Side-chain choices in a minibinder for a PadR family regulator

The target is a PadR family transcriptional regulator from Erysipelotrichales.

Target sequence: MIVNDRFFKFEMLILAILSQHDASSEELLASLQSQNILNIKEGQLLTSLYFFLESHLISKYDMYDDIYYHIEKSGLVRLDTLKRQYQQTTEAIEVILNHEK

Starting binder: RRRKIFERLFEKLFRAARRIIKAAGGGGSYELFSSILSFLFEFALEHHHHHHHHISKDEFSRDFRRKFGDDLSDDITDALIELFFDIIN

Every structure and effect on binding described here comes from computation, not experiment.

Problem. The starting binder is the reference for comparison. Its Glu11, in helix 1, forms a salt bridge with target Lys60 and rests against Tyr50, while its Ser38, in helix 2, meets target Gly43. What does E11V+S38F do?

Solution. The variant ranks lower and cannot be placed reliably on the target. Valine gives up the charge pair, and phenylalanine may be too bulky beside Gly43.

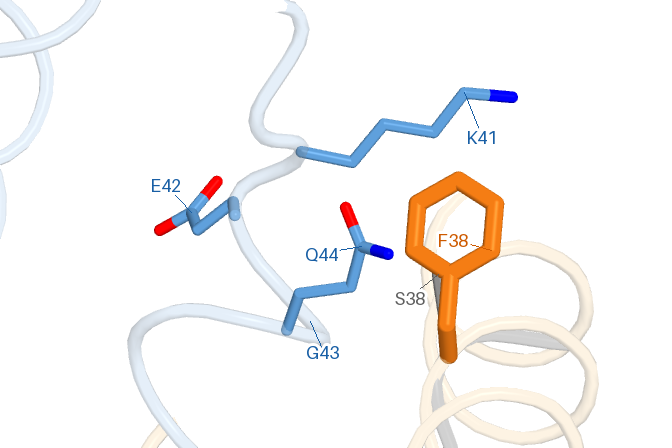
S38F laid onto the reference pose near target Glu42, Gly43 and Gln44, with the old side chain gray, the new one orange and target residues blue. Here and below, any dashes link polar atoms that lie close in one sampled model; the text goes by what most predictions agree on, which may be fewer bonds.

Problem. Binder Glu7 hydrogen-bonds to target Ser25 and Tyr69, and binder Tyr30 to target Ser48. Binder Phe10 and Phe33 both touch target Thr47. How does E7Q+F10W+Y30F+F33E fare?

Solution. It is a predicted loss, with an uncertain pose. Putting a charge where Phe33 meets target Phe51 could be costly, though any of the substitutions may contribute.

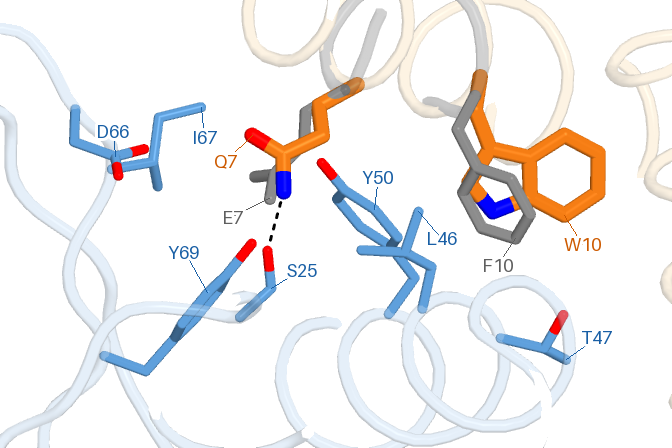
E7Q and F10W near target Ser25, Leu46, Tyr50 and Tyr69.

Problem. Binder Glu7 also touches target Leu46 and Ile67. Binder Phe14 lies against target Tyr50 and Phe51, binder Ser34 meets target Thr47, and binder Glu31 has no steady partner. What follows from E7P+F14Y+E31R+S34L?

Solution. The variant ranks lower, without a dependable pose. Proline is a plausible cause, since it disrupts helices and cannot make the side-chain hydrogen bonds of glutamate.

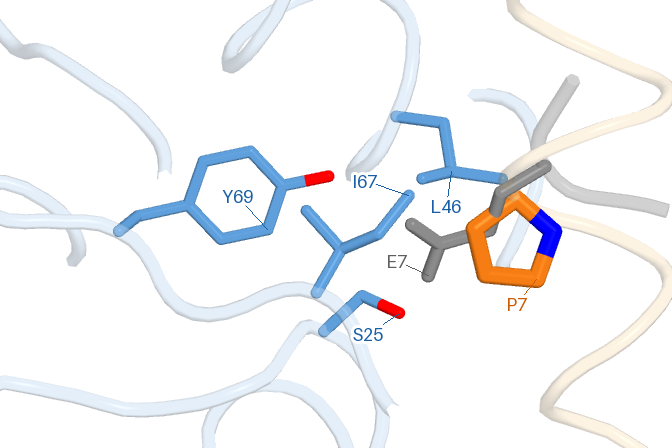
E7P near target Ser25, Leu46, Ile67 and Tyr69.

Problem. Binder Arg3 and Arg18 form salt bridges with target Glu42 and Glu54, respectively, and binder Leu37 grazes target Thr47. What is the effect of R3K+R18E+L37E?

Solution. A large predicted loss results, and the placement is unreliable. Reversing the charge at position 18 probably turns attraction to Glu54 into repulsion.

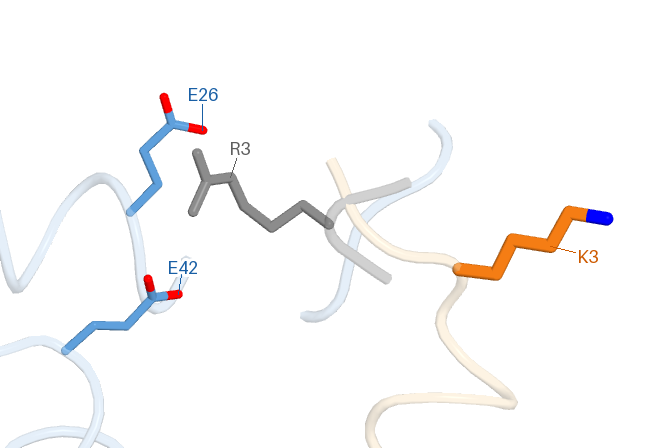
R3K laid onto the reference pose near target Glu26 and Glu42.

Problem. Binder Glu7, Glu11 and Tyr30 make polar contacts with target Ser25, Lys60 and Ser48, respectively, and binder Glu42 brushes target Lys41. Where does E7K+E11D+Y30W+E42R rank?

Solution. It ranks lower, and no trustworthy pose emerges. Lysine cannot accept hydrogen bonds as Glu7 does, and aspartate may fall short of Lys60.

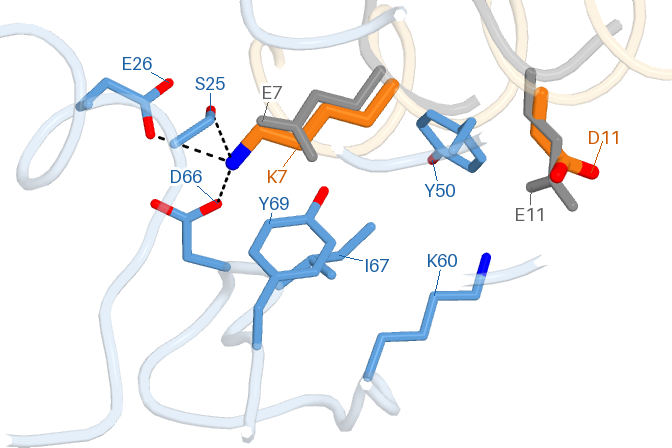
E7K and E11D near target Ser25, Tyr50, Lys60 and Tyr69.

Problem. Binder Lys4 pairs with target Asp62 and touches Ile67, binder Phe14 meets target Tyr50 and Phe51, and binder Leu45 has no steady contact. What does K4Y+F14W+L45K do?

Solution. It brings a large predicted gain and becomes the reference. Tyr4 lies against target Asp65, Asp66 and Ile67, Trp14 extends its contacts to target Thr47, and Lys45 forms a salt bridge with target Glu42. The broader ring and the new charge pair could both help.

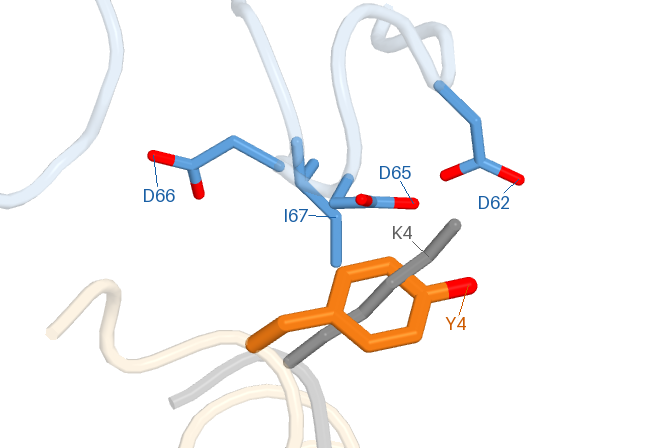
K4Y near target Asp62, Asp65, Asp66 and Ile67.

Problem. Binder Trp14 now covers target Thr47, Tyr50 and Phe51, while binder Arg18 and Lys45 pair with target Glu54 and Glu42. How does W14Q+R18L+K45R compare?

Solution. It ranks far lower, and its pose is doubtful. Removing both an aromatic ring and the charge facing Glu54 likely matters more than exchanging lysine for arginine.

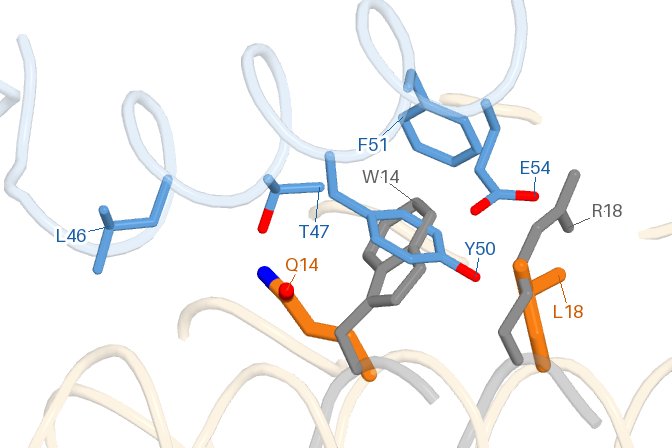
W14Q and R18L near target Tyr50, Phe51 and Glu54.

Problem. Binder Arg3 pairs with target Glu42, binder Tyr4 rests on target Asp65, Asp66 and Ile67, and binder Trp14 on target Thr47, Tyr50 and Phe51. Binder Arg15 has no steady partner. What comes of R3Q+Y4K+W14Y+R15F?

Solution. This variant ranks higher and is the new reference. Gln3 hydrogen-bonds to target Glu42, and Lys4 regains target Asp62. Tyr14 hydrogen-bonds to target Glu54, while Phe15 settles against target Tyr50 and Glu54. Fuller coverage of that patch may explain the predicted gain, but no substitution is isolated.

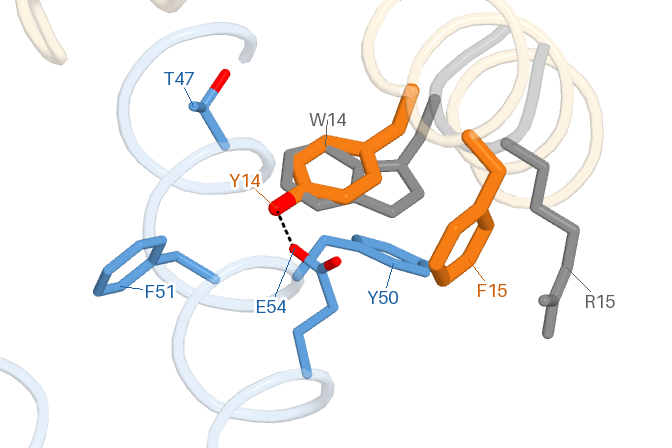
W14Y and R15F near target Tyr50, Phe51 and Glu54.

Problem. Binder Lys4, Glu11 and Glu31 now form salt bridges with target Asp62, Lys60 and Arg6, respectively, and binder Phe15 touches target Tyr50 and Glu54. What happens with K4L+E11Q+F15D+E31W?

Solution. The outcome is a predicted loss. Leu4 keeps only target Ile67, Gln11 hydrogen-bonds to Lys60, Trp31 leans on Arg6, and Asp15 has no lasting contact. A new salt bridge from binder Lys22 to target Glu54 apparently cannot replace the lost charge pairs and ring.

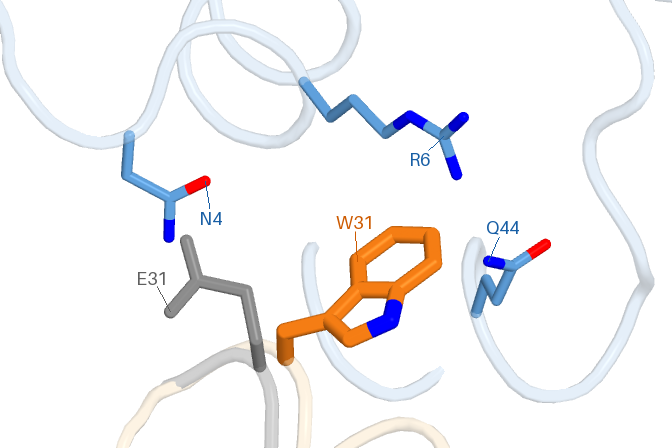
E31W near target Asn4, Arg6 and Gln44.

Problem. Binder Glu7 bonds to target Ser25 and Tyr69, binder Glu31 and Lys45 pair with target Arg6 and Glu42, and binder Phe33 touches target Thr47. How does E7K+E31D+F33L+K45E fare?

Solution. It ranks far lower. Lys7 finds target Asp66 but loses Tyr69, Asp31 shifts to target Asn4, and Leu33 loses steady contact. Glu45 sits near target Glu42, where repulsion is likely, and the salt bridge from binder Glu11 to target Lys60 disappears.

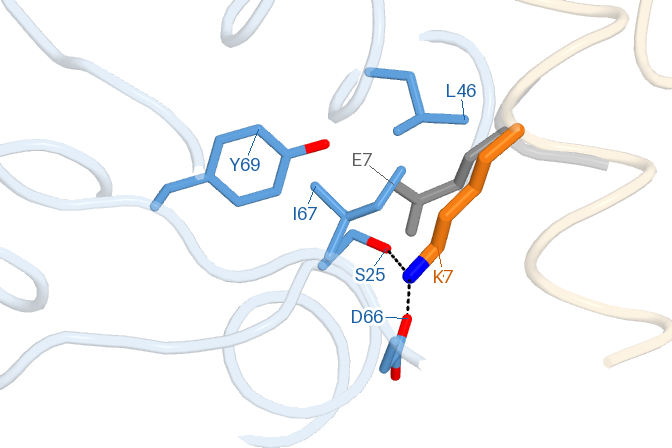
E7K near target Ser25, Asp66, Ile67 and Tyr69.

Problem. Binder Ser38 lightly contacts target Gly43 and Gln44, and binder Phe41 lies against target Glu42 and Leu46. What does S38A+F41L change?

Solution. A predicted loss follows. Ala38 still grazes Gly43, while Leu41 keeps Glu42 but no longer reaches Leu46. The smaller side chain probably leaves that hydrophobic spot less covered.

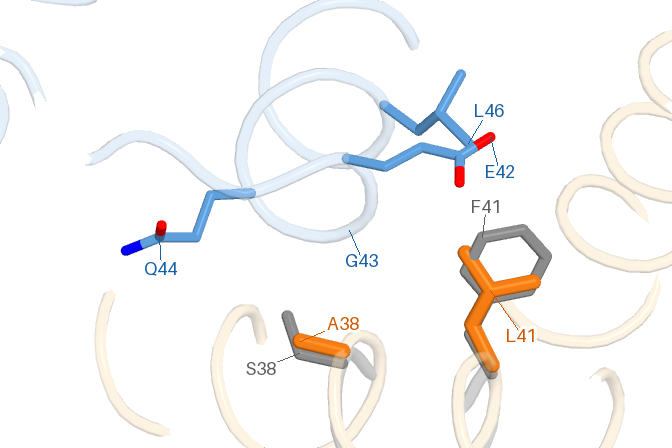
S38A and F41L near target Glu42, Gly43, Gln44 and Leu46.

Problem. Binder Glu31 pairs with target Arg6, and binder Leu37 touches target Thr47. Where does E31R+L37F rank?

Solution. It ranks far lower. Arg31 loses the salt bridge and only brushes target Ile2. Phe37 reaches target Thr47 and Tyr50, but binder Phe10 loses target Leu46 and Thr47, suggesting that the added ring crowds it.

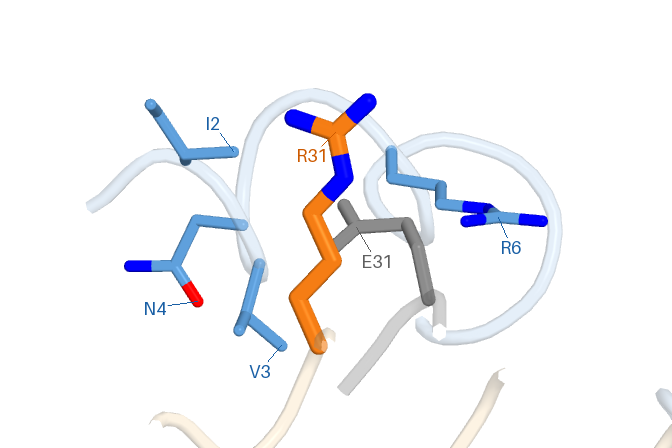
E31R near target Ile2, Val3, Asn4 and Arg6.

Problem. Binder Tyr14 rests against target Tyr50 and hydrogen-bonds to Glu54, while binder Leu37 meets target Thr47. What is the effect of Y14I+L37M?

Solution. The predicted loss is large, and the pose is uncertain. Isoleucine has neither ring nor hydroxyl, so it probably suits this patch poorly.

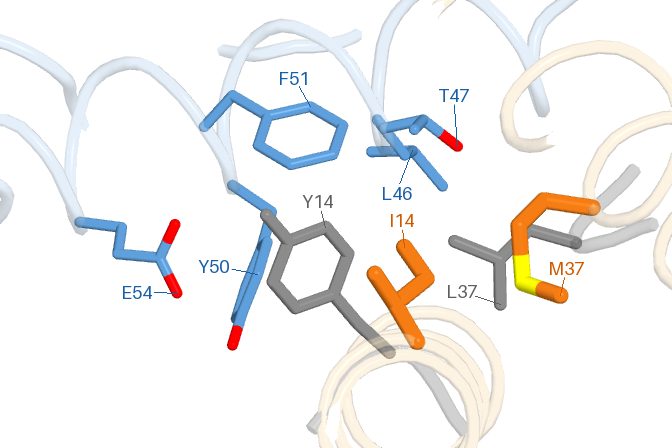
Y14I and L37M near target Thr47, Tyr50, Phe51 and Glu54.

Problem. Binder Glu7, Tyr14 and Glu31 make polar contacts with target Tyr69, Glu54 and Arg6, respectively, and binder Phe41 covers target Leu46. What follows from E7V+Y14I+E31Q+F41E?

Solution. This variant ranks far lower and has no reliable placement. Several polar contacts are given up together, and Glu41 may be repelled by target Glu42.

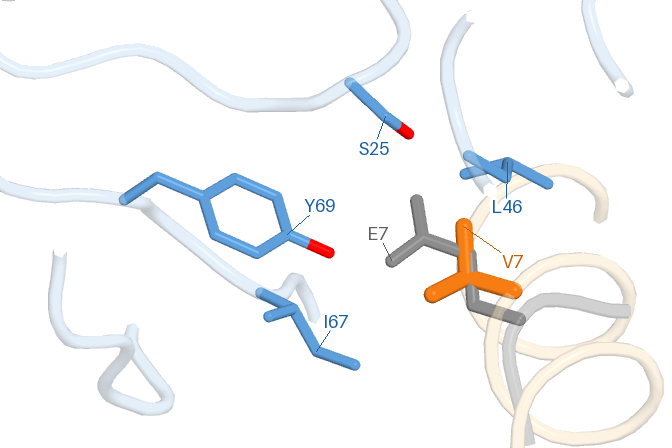
E7V near target Ser25, Leu46, Ile67 and Tyr69.

Problem. Binder Glu7 reaches target Ser25 and Tyr69, and binder Glu11 reaches target Lys60. Binder Tyr30 bonds to target Ser48, and binder Ser38 grazes target Gly43 and Gln44. How does E7D+E11D+Y30V+S38A compare?

Solution. It gives a large predicted loss. Asp7 loses its hydrogen bonds and lies near the like-charged target Asp66, while Asp11 bonds to target Tyr50 instead of Lys60. Val30 meets target Phe7 and Phe51, and Ala38 changes little. At positions 7 and 11, side-chain length seems to matter as well as charge.

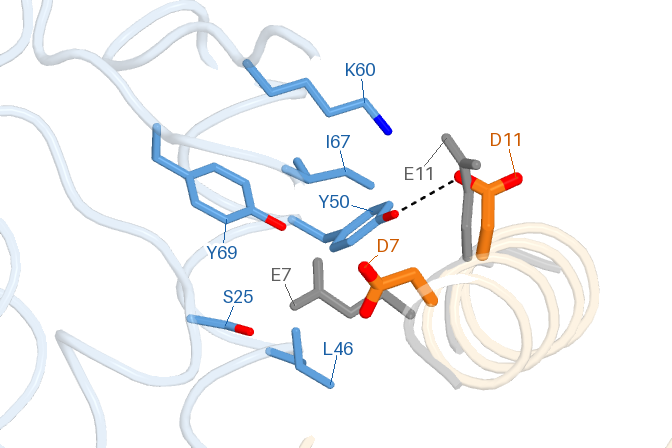
E7D and E11D near target Ser25, Tyr50, Lys60 and Tyr69.

Problem. Binder Tyr30 hydrogen-bonds to the side chain and backbone of target Ser48 and touches Thr47 and Phe51. Binder Leu37 also meets Thr47. What does Y30A+L37M do?

Solution. It ranks higher and takes over as the reference. Ala30 nestles against target Phe7 and Phe51, and Met37 only skims Thr47. The Ser48 bonds are evidently dispensable here. A smaller residue may let helix 2 sit more comfortably, though the contacts do not clearly explain the predicted gain.

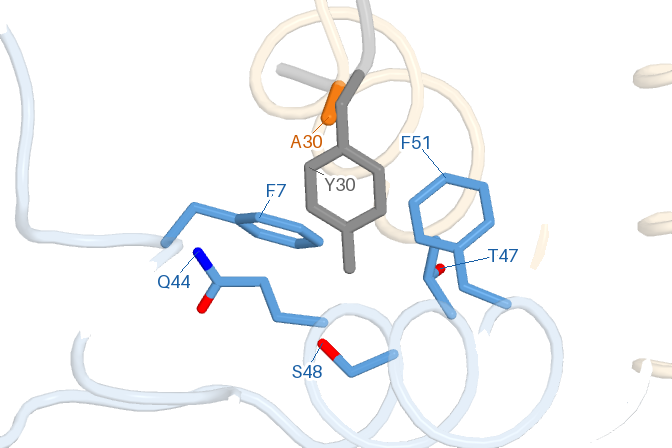
Y30A near target Phe7, Thr47, Ser48 and Phe51.

Problem. Binder Arg1 brushes target Asp65, and binder Phe10 sits among target Leu46, Thr47 and Tyr50. What comes of R1K+F10Y?

Solution. A large predicted loss results. Tyr10 keeps those neighbours and adds hydrogen bonds to Thr47, but Lys1 has no steady contact and binder Ala30 loses target Phe7. Accommodating the hydroxyl may cost more than its bonds return.

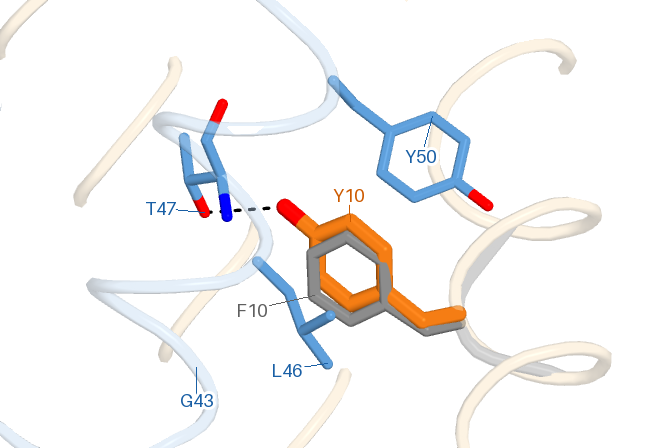
F10Y near target Gly43, Leu46, Thr47 and Tyr50.

Problem. Binder Gly26, in a loop, has no steady partner, and binder Ser34 touches target Thr47. How does G26A+S34A fare?

Solution. It ranks about level, and the reference stays. Ala26 remains without a partner and Ala34 still touches Thr47, so the serine hydroxyl appears to add little.

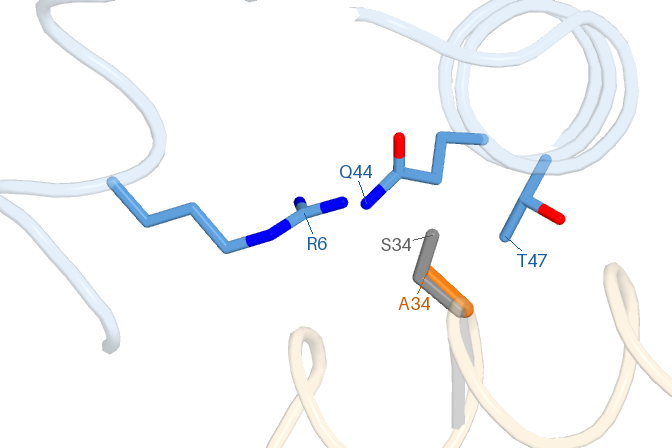
S34A near target Arg6, Gln44 and Thr47.

The best design carries R3Q+F14Y+R15F+Y30A+L37M+L45K. It ranks far higher than the start, and its interface is predicted with confidence.

Final binder: RRQKIFERLFEKLYFAARRIIKAAGGGGSAELFSSIMSFLFEFAKEHHHHHHHHISKDEFSRDFRRKFGDDLSDDITDALIELFFDIIN

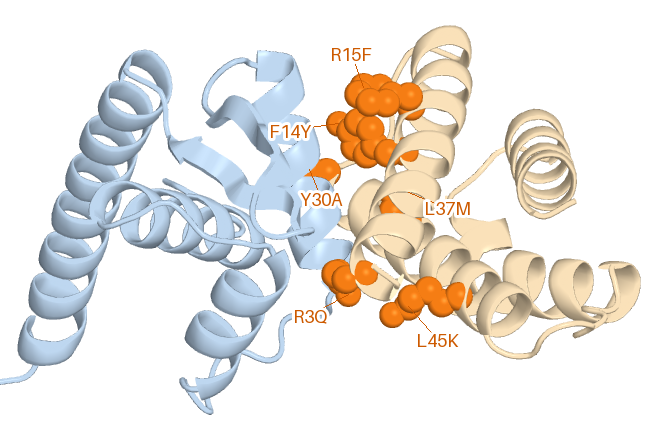
The final complex, with the target pale blue, the binder pale orange and side chains that differ from the start as orange spheres.

Because the substitutions come in groups, the preferences at single positions are inferences. The predictions favor aromatic cover over target Leu46, Thr47, Tyr50 and Phe51, supplied by binder Phe10, Tyr14, Phe15, Phe33 and Phe41. Small residues suit binder positions 30 and 34.

Around this core, they favor polar side chains with the right charge and reach. Binder Glu7 serves target Ser25 and Tyr69, Glu11 serves target Lys60, Lys4 serves target Asp62, and Arg18 serves target Glu54. Binder Gln3 and Lys45 both engage target Glu42.

The predictions disfavor shortening binder Glu7 or Glu11, removing the ring at position 14 or 41, and adding bulk at 10, 37 or 38. They also disfavor acidic residues at binder positions 18 and 45, and arginine at 31, near target Arg6.